Editing an antibody Fv against a polymer-forming cytoskeletal protein

The target was a polymer-forming cytoskeletal protein from Alphaproteobacteria. All structures and outcomes here are model predictions, and none has been checked by experiment.

Target sequence: MKPVSHTNRLNVGKNVKLKGGVITCDILSVEGKIEASLPSASEIEIGSGGYFKGKAKVTNADISGDFEGELQVKDVLTIRKGGVVSGTVRYGKIVIESGGKISGDMQSFDSMESGR

Starting design: VH: QVQLTESGPGLVAPSQSLSITCTVSGFSLTSRRVHWVRQPPGKGLEWLVVIYADGTTDYNSALKSRLSISKDNSKSQVFLKMNSLQTDDTAMYYCARGRDMDYWGQGTTLTVSS VL: DIELTQSPATLSVTPGDSVSLSCRASQSVKNKLHWYQQKSHESPRLLIKYASTLESGIPSRFSGSGSGTDFTLSINSVETEDFGMYFCQQDHGFESTFGGGTKLEIK

Predicted complex (target, then binder):
Amino acid sequence: MKPVSHTNRLNVGKNVKLKGGVITCDILSVEGKIEASLPSASEIEIGSGGYFKGKAKVTNADISGDFEGELQVKDVLTIRKGGVVSGTVRYGKIVIESGGKISGDMQSFDSMESGR
Amino acid sequence: QVQLTESGPGLVAPSQSLSITCTVSGFSLTSRRVHWVRQPPGKGLEWLVVIYADGTTDYNSALKSRLSISKDNSKSQVFLKMNSLQTDDTAMYYCARGRDMDYWGQGTTLTVSS
Amino acid sequence: DIELTQSPATLSVTPGDSVSLSCRASQSVKNKLHWYQQKSHESPRLLIKYASTLESGIPSRFSGSGSGTDFTLSINSVETEDFGMYFCQQDHGFESTFGGGTKLEIK
Repeated sequence: MKPVSHTNRLNVGKNVKLKGGVITCDILSVEGKIEASLPSASEIEIGSGGYFKGKAKVTNADISGDFEGELQVKDVLTIRKGGVVSGTVRYGKIVIESGGKISGDMQSFDSMESGR
Repeated sequence: QVQLTESGPGLVAPSQSLSITCTVSGFSLTSRRVHWVRQPPGKGLEWLVVIYADGTTDYNSALKSRLSISKDNSKSQVFLKMNSLQTDDTAMYYCARGRDMDYWGQGTTLTVSS
Repeated sequence: DIELTQSPATLSVTPGDSVSLSCRASQSVKNKLHWYQQKSHESPRLLIKYASTLESGIPSRFSGSGSGTDFTLSINSVETEDFGMYFCQQDHGFESTFGGGTKLEIK
């Protein structure tokens, strides 16, 4: 008997605007505009045209839109073409594709961390 | 030659505070994170907290209101403080290095008893 | 938080037997699952990191497999020094958790 794996996913569609509050989910996918706190999630995905402002702590991040605020990414922060991340950023490993941008106070969690 | 050594008070009365120290050698606290993990007698391991090389921290949320972690990089020491101790905080307290916890101290016993 | 369930709780074997220990996560931890051995009166010792990578200095009779939610630690031909507790640990989330442990004991 295998356990049933259930992933709590929240999708914020392109014409949706959310402001305030605390989000609890495993995967947050943002195509619209959101200002919130995401205190713990496995993944955040910000699509082209998506916008997240606030505080997020995630294991992995995939950014093609805009993130503004405080971002902590335990494993891999990927900034795709067109992606912009600004503010206070901490990560395990960062991957910036051509055309991605990051600005502000950014630093890895450990200088000798085994991220490979 | 990586070594971690815990030291603490041993016996503490209920409602008091714990302060224990992890002293490290063979690596720098500016390059590697350090965790605290405890083990009540005859029971399993419970993760408590981590302090990263950059000073960022993460806590076991069930205990966060009573825990704090700090470090002194120049002295190679990590400090754990736990407030409002109860008898079920009696355990062996370990510090461990790195994301994969490849090195552990020998542990220090805390007994919380009236 | 991510719950890890280890089974069986106790496994009684004769030296030379081959065994498998199970660790199941309540949600995917990808490969961020590590295995530790703890002998009586000792600190835990890292055996397997990232589900399947054998830690330096650990005998090759130990191996790990799995990903996502189902993980297995295998010991090929158990030796007398292998008896003790075995714990799995996930570091996928910001809050790490350990499984309840499996006791490997002599039959």

Numbering is sequential along each chain, and antibody residues are marked VH or VL.

In the starting design, VH gripped a loop near the target's C-terminus. VH Tyr52, Asp54 and Thr56 lay against target Phe109, while VH Arg33 formed salt bridges with target Asp110 and Glu113. Beside this, VL Phe94 rested on target Lys57, Val58, Gln72 and Lys74, and VL His92 met target Ser42 and Thr59. Further salt bridges joined VH Asp54 to target Arg90, VH Asp58 to target Lys57, VL Lys30 to target Glu43, and both VL Lys32 and VH Arg99 to target Asp75.

Each mutant was built from and compared with the best design so far, called the reference.

1. The first mutant changed VH Met101 to Leu, in CDR-H3, and ranked about the same. Neither hydrophobic side chain made steady contact with the target. A salt bridge appeared elsewhere, between VL Asp91 and target Lys74, without a clear benefit. The starting design remained the reference.

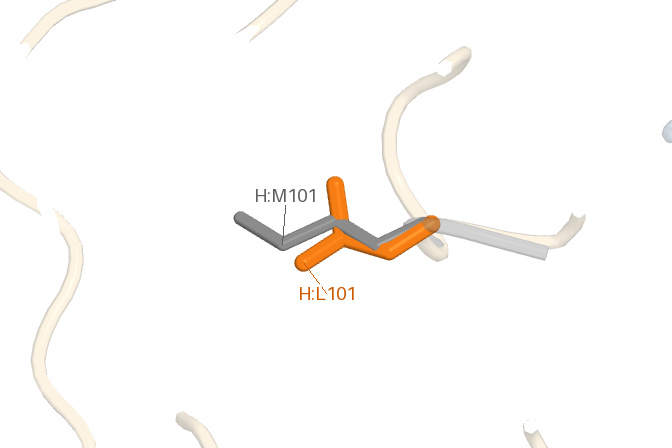
VH Met101 to Leu, with the old side chain gray and the new one orange; target residues, blue in close-ups, are too distant to appear here. Throughout, dashed lines are the polar contacts of just the one model drawn; a bond that most other predictions lack is treated as absent in the text.

2. Changing VH Asp54 to Met in CDR-H2, together with VH Asp100 to Glu in CDR-H3, was predicted to improve binding. Met54 gave up the salt bridge to target Arg90 but lay against Arg90, Gln107 and Phe109, keeping the backbone hydrogen bond to Phe109. A flexible, nonpolar side chain plausibly suits this ring and the neighboring carbon chains. VH position 100 had no steady contact before or after, although the two edits were not separated. This mutant became the reference.

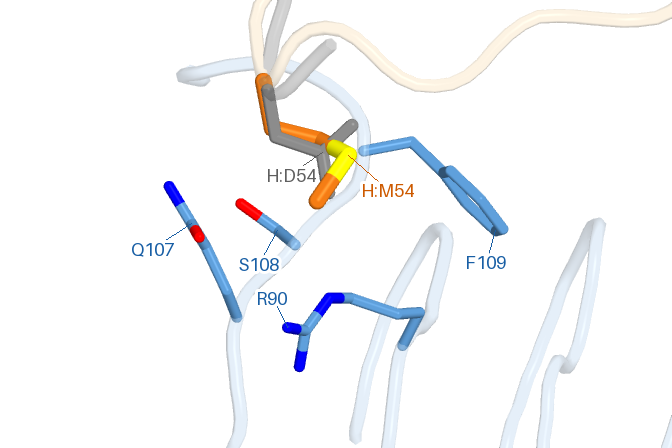
VH Asp54 to Met, with target Arg90, Gln107, Ser108 and Phe109.

3. With VH Tyr52 to Arg and VH Met54 to Asp, the modelled interaction became much weaker. Both positions had pressed against target Phe109, but now only grazed the target. The pose shifted, and VH Arg33 lost its backbone bond and packing with target Asp110, engaging Glu113. Since Asp54 had sat well in the starting design, losing the tyrosine ring may have mattered, but neither edit was isolated. Both were dropped.

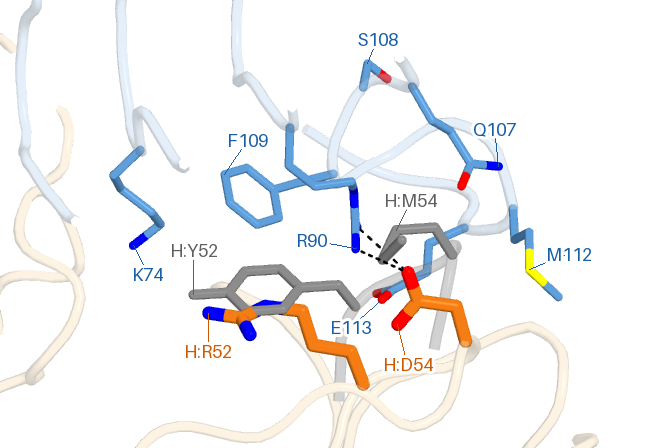
VH Tyr52 to Arg and Met54 to Asp, with target residues including Arg90, Phe109, Met112 and Glu113.

4. The next mutant combined VH Arg99 to Tyr with VL Phe94 to Pro, in CDR-L3, and ranked far worse. Arg99 had paired with target Asp75, and Phe94 had covered target Lys57, Val58 and Lys74. No reliable pose emerged, so new contacts could not be read. Proline removes a broad ring and constrains the backbone, but either edit could have contributed. The reference stood.

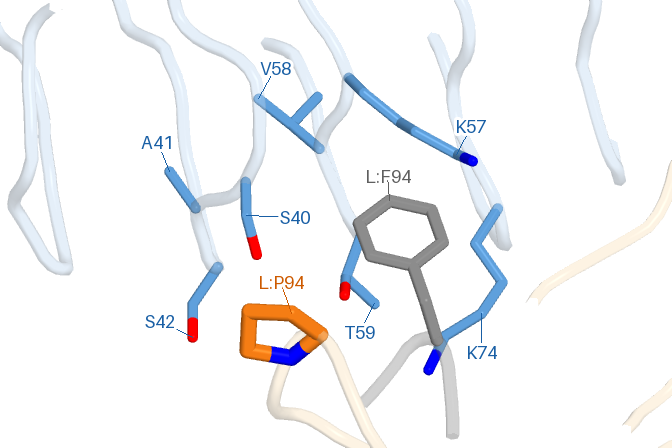
VL Phe94 to Pro, with target residues including Lys57, Val58, Thr59 and Lys74.

5. VL His92 to Asn, in CDR-L3, was predicted to impair binding. Histidine had hydrogen-bonded to target Ser42 and lain against Thr59, with a backbone hydrogen bond there too. Asparagine only brushed Thr59, suggesting that a smaller polar group could not replace the ring's reach and shape. His92 stayed.

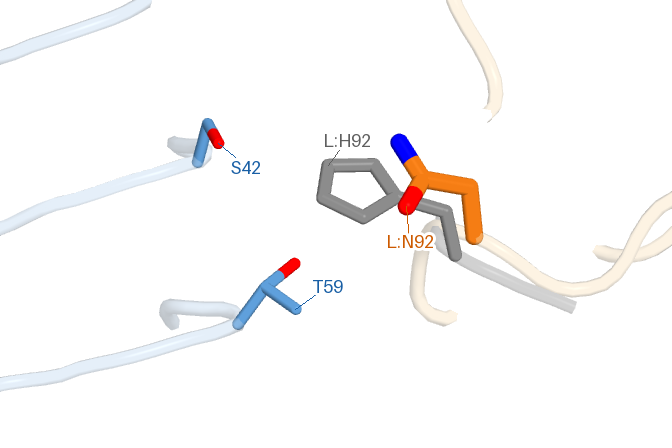
VL His92 to Asn, with target Ser42 and Thr59.

6. The modelled interaction grew stronger with VL Ser96 to Glu, also in CDR-L3. Serine had made no steady contact, whereas the longer, negatively charged glutamate formed a salt bridge with target Lys74. VH Arg99 also ceased to crowd that lysine. Lys74 thus exchanged a positive neighbor for a negative one, a likely reason for the gain. The edit was carried forward.

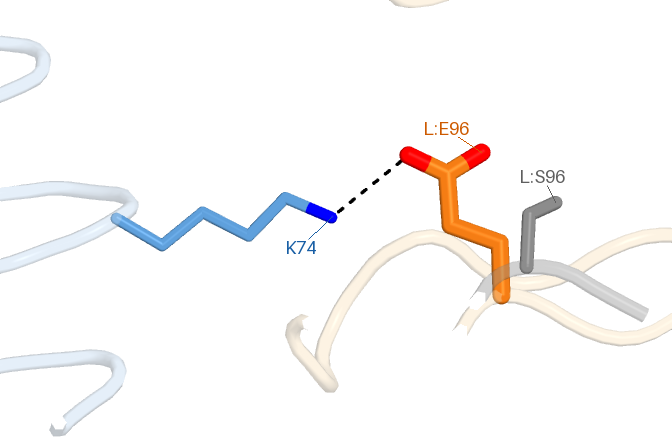
VL Ser96 to Glu, with target Lys74.

7. A mutant pairing VH Thr56 to Asn with VL His92 to Arg was expected to be a weaker binder. Asn56 stayed against target Phe109 and added a hydrogen bond to Gln72. Arg92 kept the contacts with target Thr59 and reached Glu43 for a salt bridge, but lost the bond to Ser42. The added polar contacts did not pay off, and the cost could not be assigned to one edit. Neither was kept.

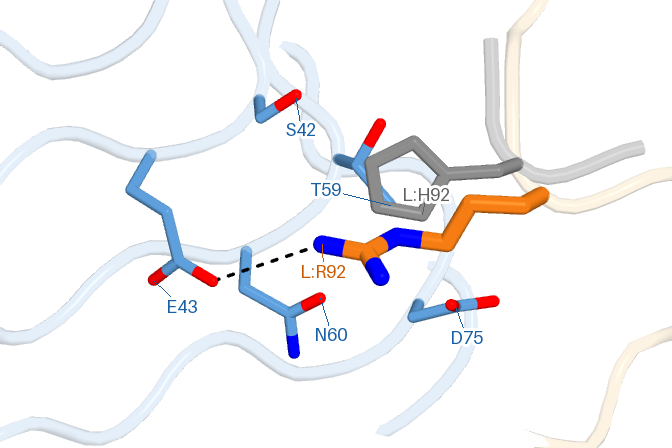
VL His92 to Arg, with target Ser42, Glu43, Thr59, Asn60 and Asp75.

8. VH Thr57 to Tyr, in CDR-H2, left predicted binding essentially unchanged. Neither residue engaged the target steadily, so the added ring apparently had nothing to rest on. Neighboring VH Thr56 lost its contact with target Phe109 at no evident cost. The reference was retained.

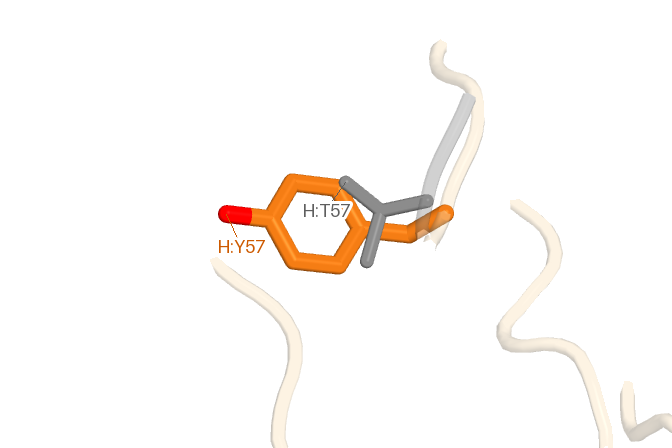
VH Thr57 to Tyr, with no target residue near enough to draw.

9. Reversing a charge in CDR-H3, VH Arg99 to Glu, gave a mutant that ranked better. The arginine's salt bridge with target Asp75 disappeared, and glutamate made no steady contact, so direct contacts did not explain the gain. Possibly a bulky positive group was unfavorable near target Lys74, while Asp75 already had a partner in VL Lys32. This became the new reference.

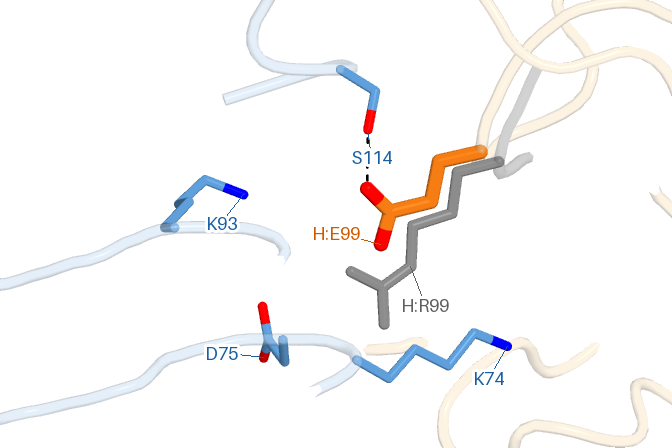
VH Arg99 to Glu, with target Lys74, Asp75, Lys93 and Ser114.

10. VL His92 to Asp was predicted to impair binding severely. The backbone hydrogen bond to target Thr59 survived, but the packing there and the bond to Ser42 were lost, although VL Lys30 picked up Ser42. Beyond removing the ring, aspartate may have placed an unwelcome negative charge near target Glu43. The edit was rejected.

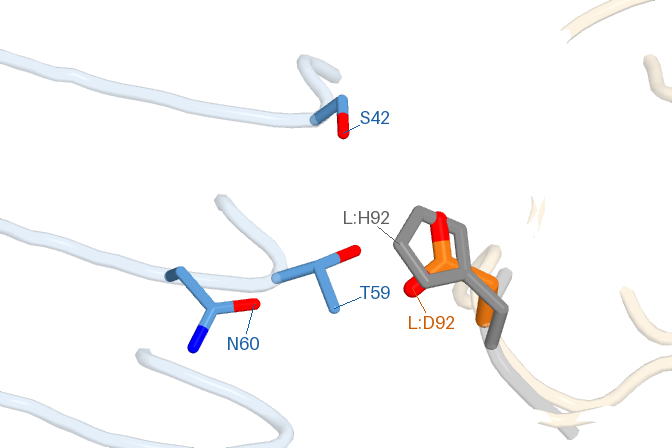
VL His92 to Asp, with target Ser42, Thr59 and Asn60.

11. Together, VL Gln27 to Pro in CDR-L1 and VL Phe94 to His made the modelled interaction weaker. Position 27 only skimmed the target in either form. His94 still lay on target Lys57, Val58 and Lys74 and gained a hydrogen bond to the Val58 backbone, but lost Gln72. A smaller, more polar ring may cover this patch less well, though an effect of the proline could not be excluded. Both edits were set aside.

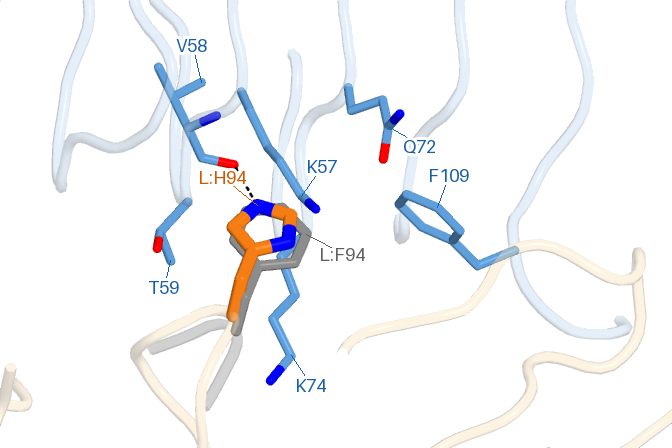
VL Phe94 to His, with target residues including Lys57, Val58, Gln72 and Lys74.

12. VH Glu99 to Thr made no clear difference to predicted binding. Neither residue held a steady target contact. Because a neutral side chain did about as well as an acidic one, the gain in mutant 9 probably came from removing arginine rather than adding negative charge. Glu99 remained in the reference.

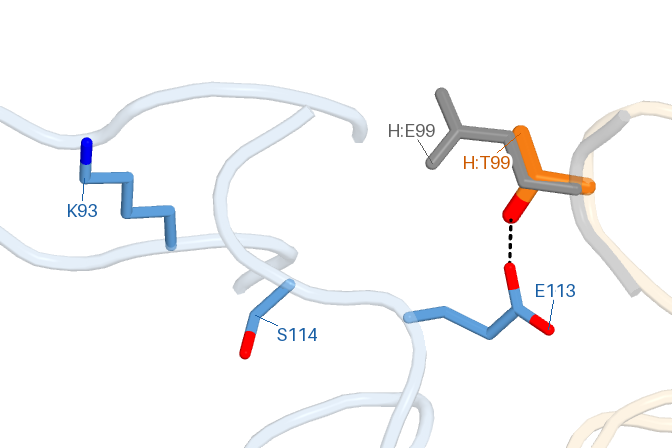
VH Glu99 to Thr, with target Lys93, Glu113 and Ser114.

13. Combining VH Tyr52 to Val with VL Phe94 to Thr produced what was expected to be a much weaker binder. The model could no longer place the antibody with confidence. Short, branched side chains had replaced one ring on target Phe109 and another on the patch around target Val58. This plausibly undermined both sides of the interface, though their shares were unknown. Both rings were retained.

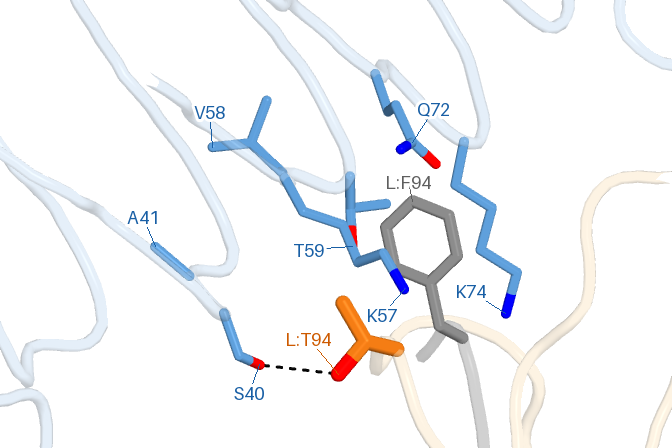
VL Phe94 to Thr, with target residues including Lys57, Val58, Gln72 and Lys74.

14. After VL Lys30 to Arg, in CDR-L1, the ranking hardly moved. Arginine preserved the salt bridge with target Glu43 and also leaned on Asn60. Either positive side chain seemed adequate for this acidic partner, and the edit was not adopted.

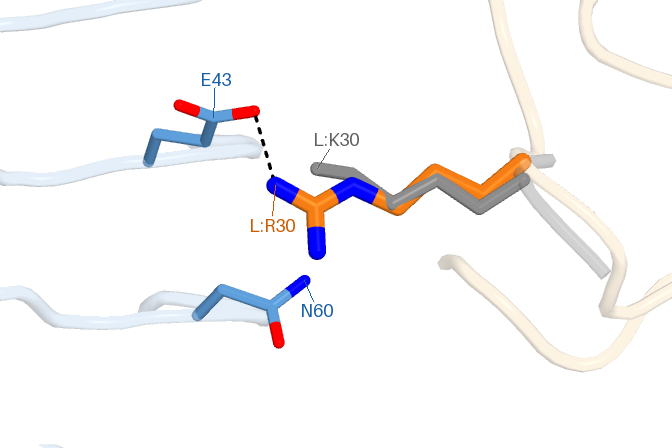
VL Lys30 to Arg, with target Glu43 and Asn60.

15. VL Tyr50 to Phe, in CDR-L2, left the modelled interaction about as strong as before. Tyrosine had no steady contact; without the hydroxyl, the ring touched target Gly115. That residue sits at the chain's end and has no side chain, so it probably offered little to grip. The reference was unchanged.

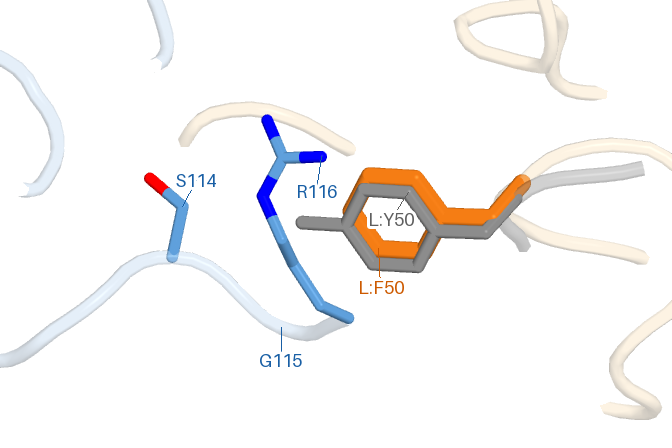
VL Tyr50 to Phe, with target Ser114, Gly115 and Arg116.

16. The mutant carrying VL His92 to Gly ranked worse. Only the backbone hydrogen bond to target Thr59 remained, pointing to a contribution from the histidine side chain itself. Every replacement tried here had lost the bond to target Ser42, and the milder penalty for glycine than for aspartate fitted an extra cost for negative charge. His92 was kept.

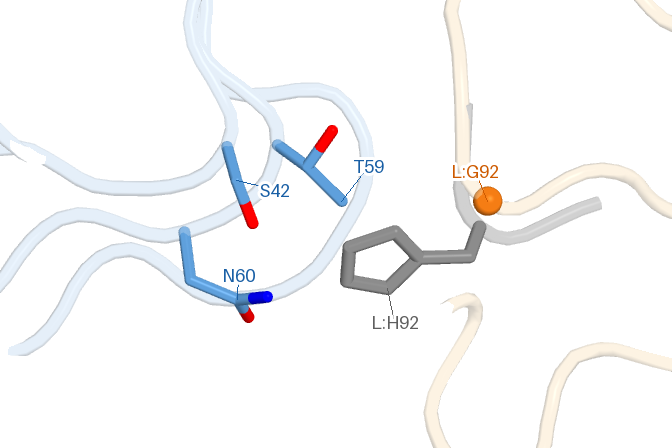
VL His92 to Gly, with target Ser42, Thr59 and Asn60.

17. Predicted binding fell sharply with VL Phe94 to Glu. Glutamate formed a salt bridge with target Lys57 and a hydrogen bond to Ser40, but abandoned Val58, Gln72 and Lys74. This single edit suggested that the patch, despite its lysines, favored a broad nonpolar face over an opposite charge, since lysine's long carbon chain also offers a packing surface. The edit was discarded.

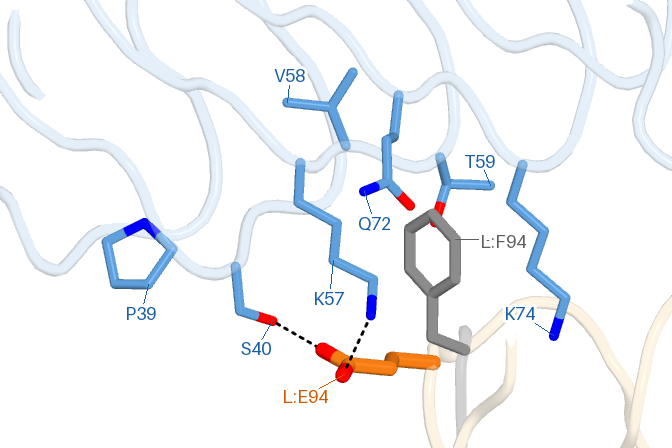
VL Phe94 to Glu, with target residues including Ser40, Lys57, Val58, Gln72 and Lys74.

The best design overall was mutant 9, carrying VH Asp54 to Met, VH Arg99 to Glu, VH Asp100 to Glu and VL Ser96 to Glu. It ranked far better than the start, with a confidently predicted interface.

Final design: VH: QVQLTESGPGLVAPSQSLSITCTVSGFSLTSRRVHWVRQPPGKGLEWLVVIYAMGTTDYNSALKSRLSISKDNSKSQVFLKMNSLQTDDTAMYYCARGEEMDYWGQGTTLTVSS VL: DIELTQSPATLSVTPGDSVSLSCRASQSVKNKLHWYQQKSHESPRLLIKYASTLESGIPSRFSGSGSGTDFTLSINSVETEDFGMYFCQQDHGFEETFGGGTKLEIK

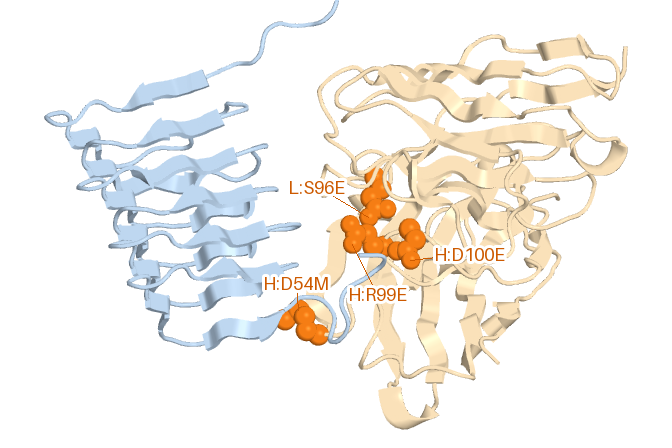
The whole final complex, with the target pale blue, the antibody pale orange and side chains that differ from the start as orange spheres.

Against this target, the predictions favor an interface carried by CDR-L3 and CDR-H2. In CDR-L3, they favor phenylalanine at VL 94 across target Lys57, Val58, Gln72 and Lys74, histidine at VL 92 against target Ser42 and Thr59, and glutamate at VL 96 to pair with target Lys74. Around target Phe109, they favor tyrosine at VH 52 and methionine at VH 54, although both were judged only through paired edits.

Salt bridges complete the modelled fit. Lysine or arginine suits VL 30, opposite target Glu43. VH Arg33 with target Asp110, VH Asp58 with target Lys57 and VL Lys32 with target Asp75 were also present in the best design, but were never varied.

The predictions argue against arginine at VH 99, acidic residues at VL 92 or VL 94, and trading well-seated rings for smaller or charged side chains, even when the trade creates a new hydrogen bond or salt bridge.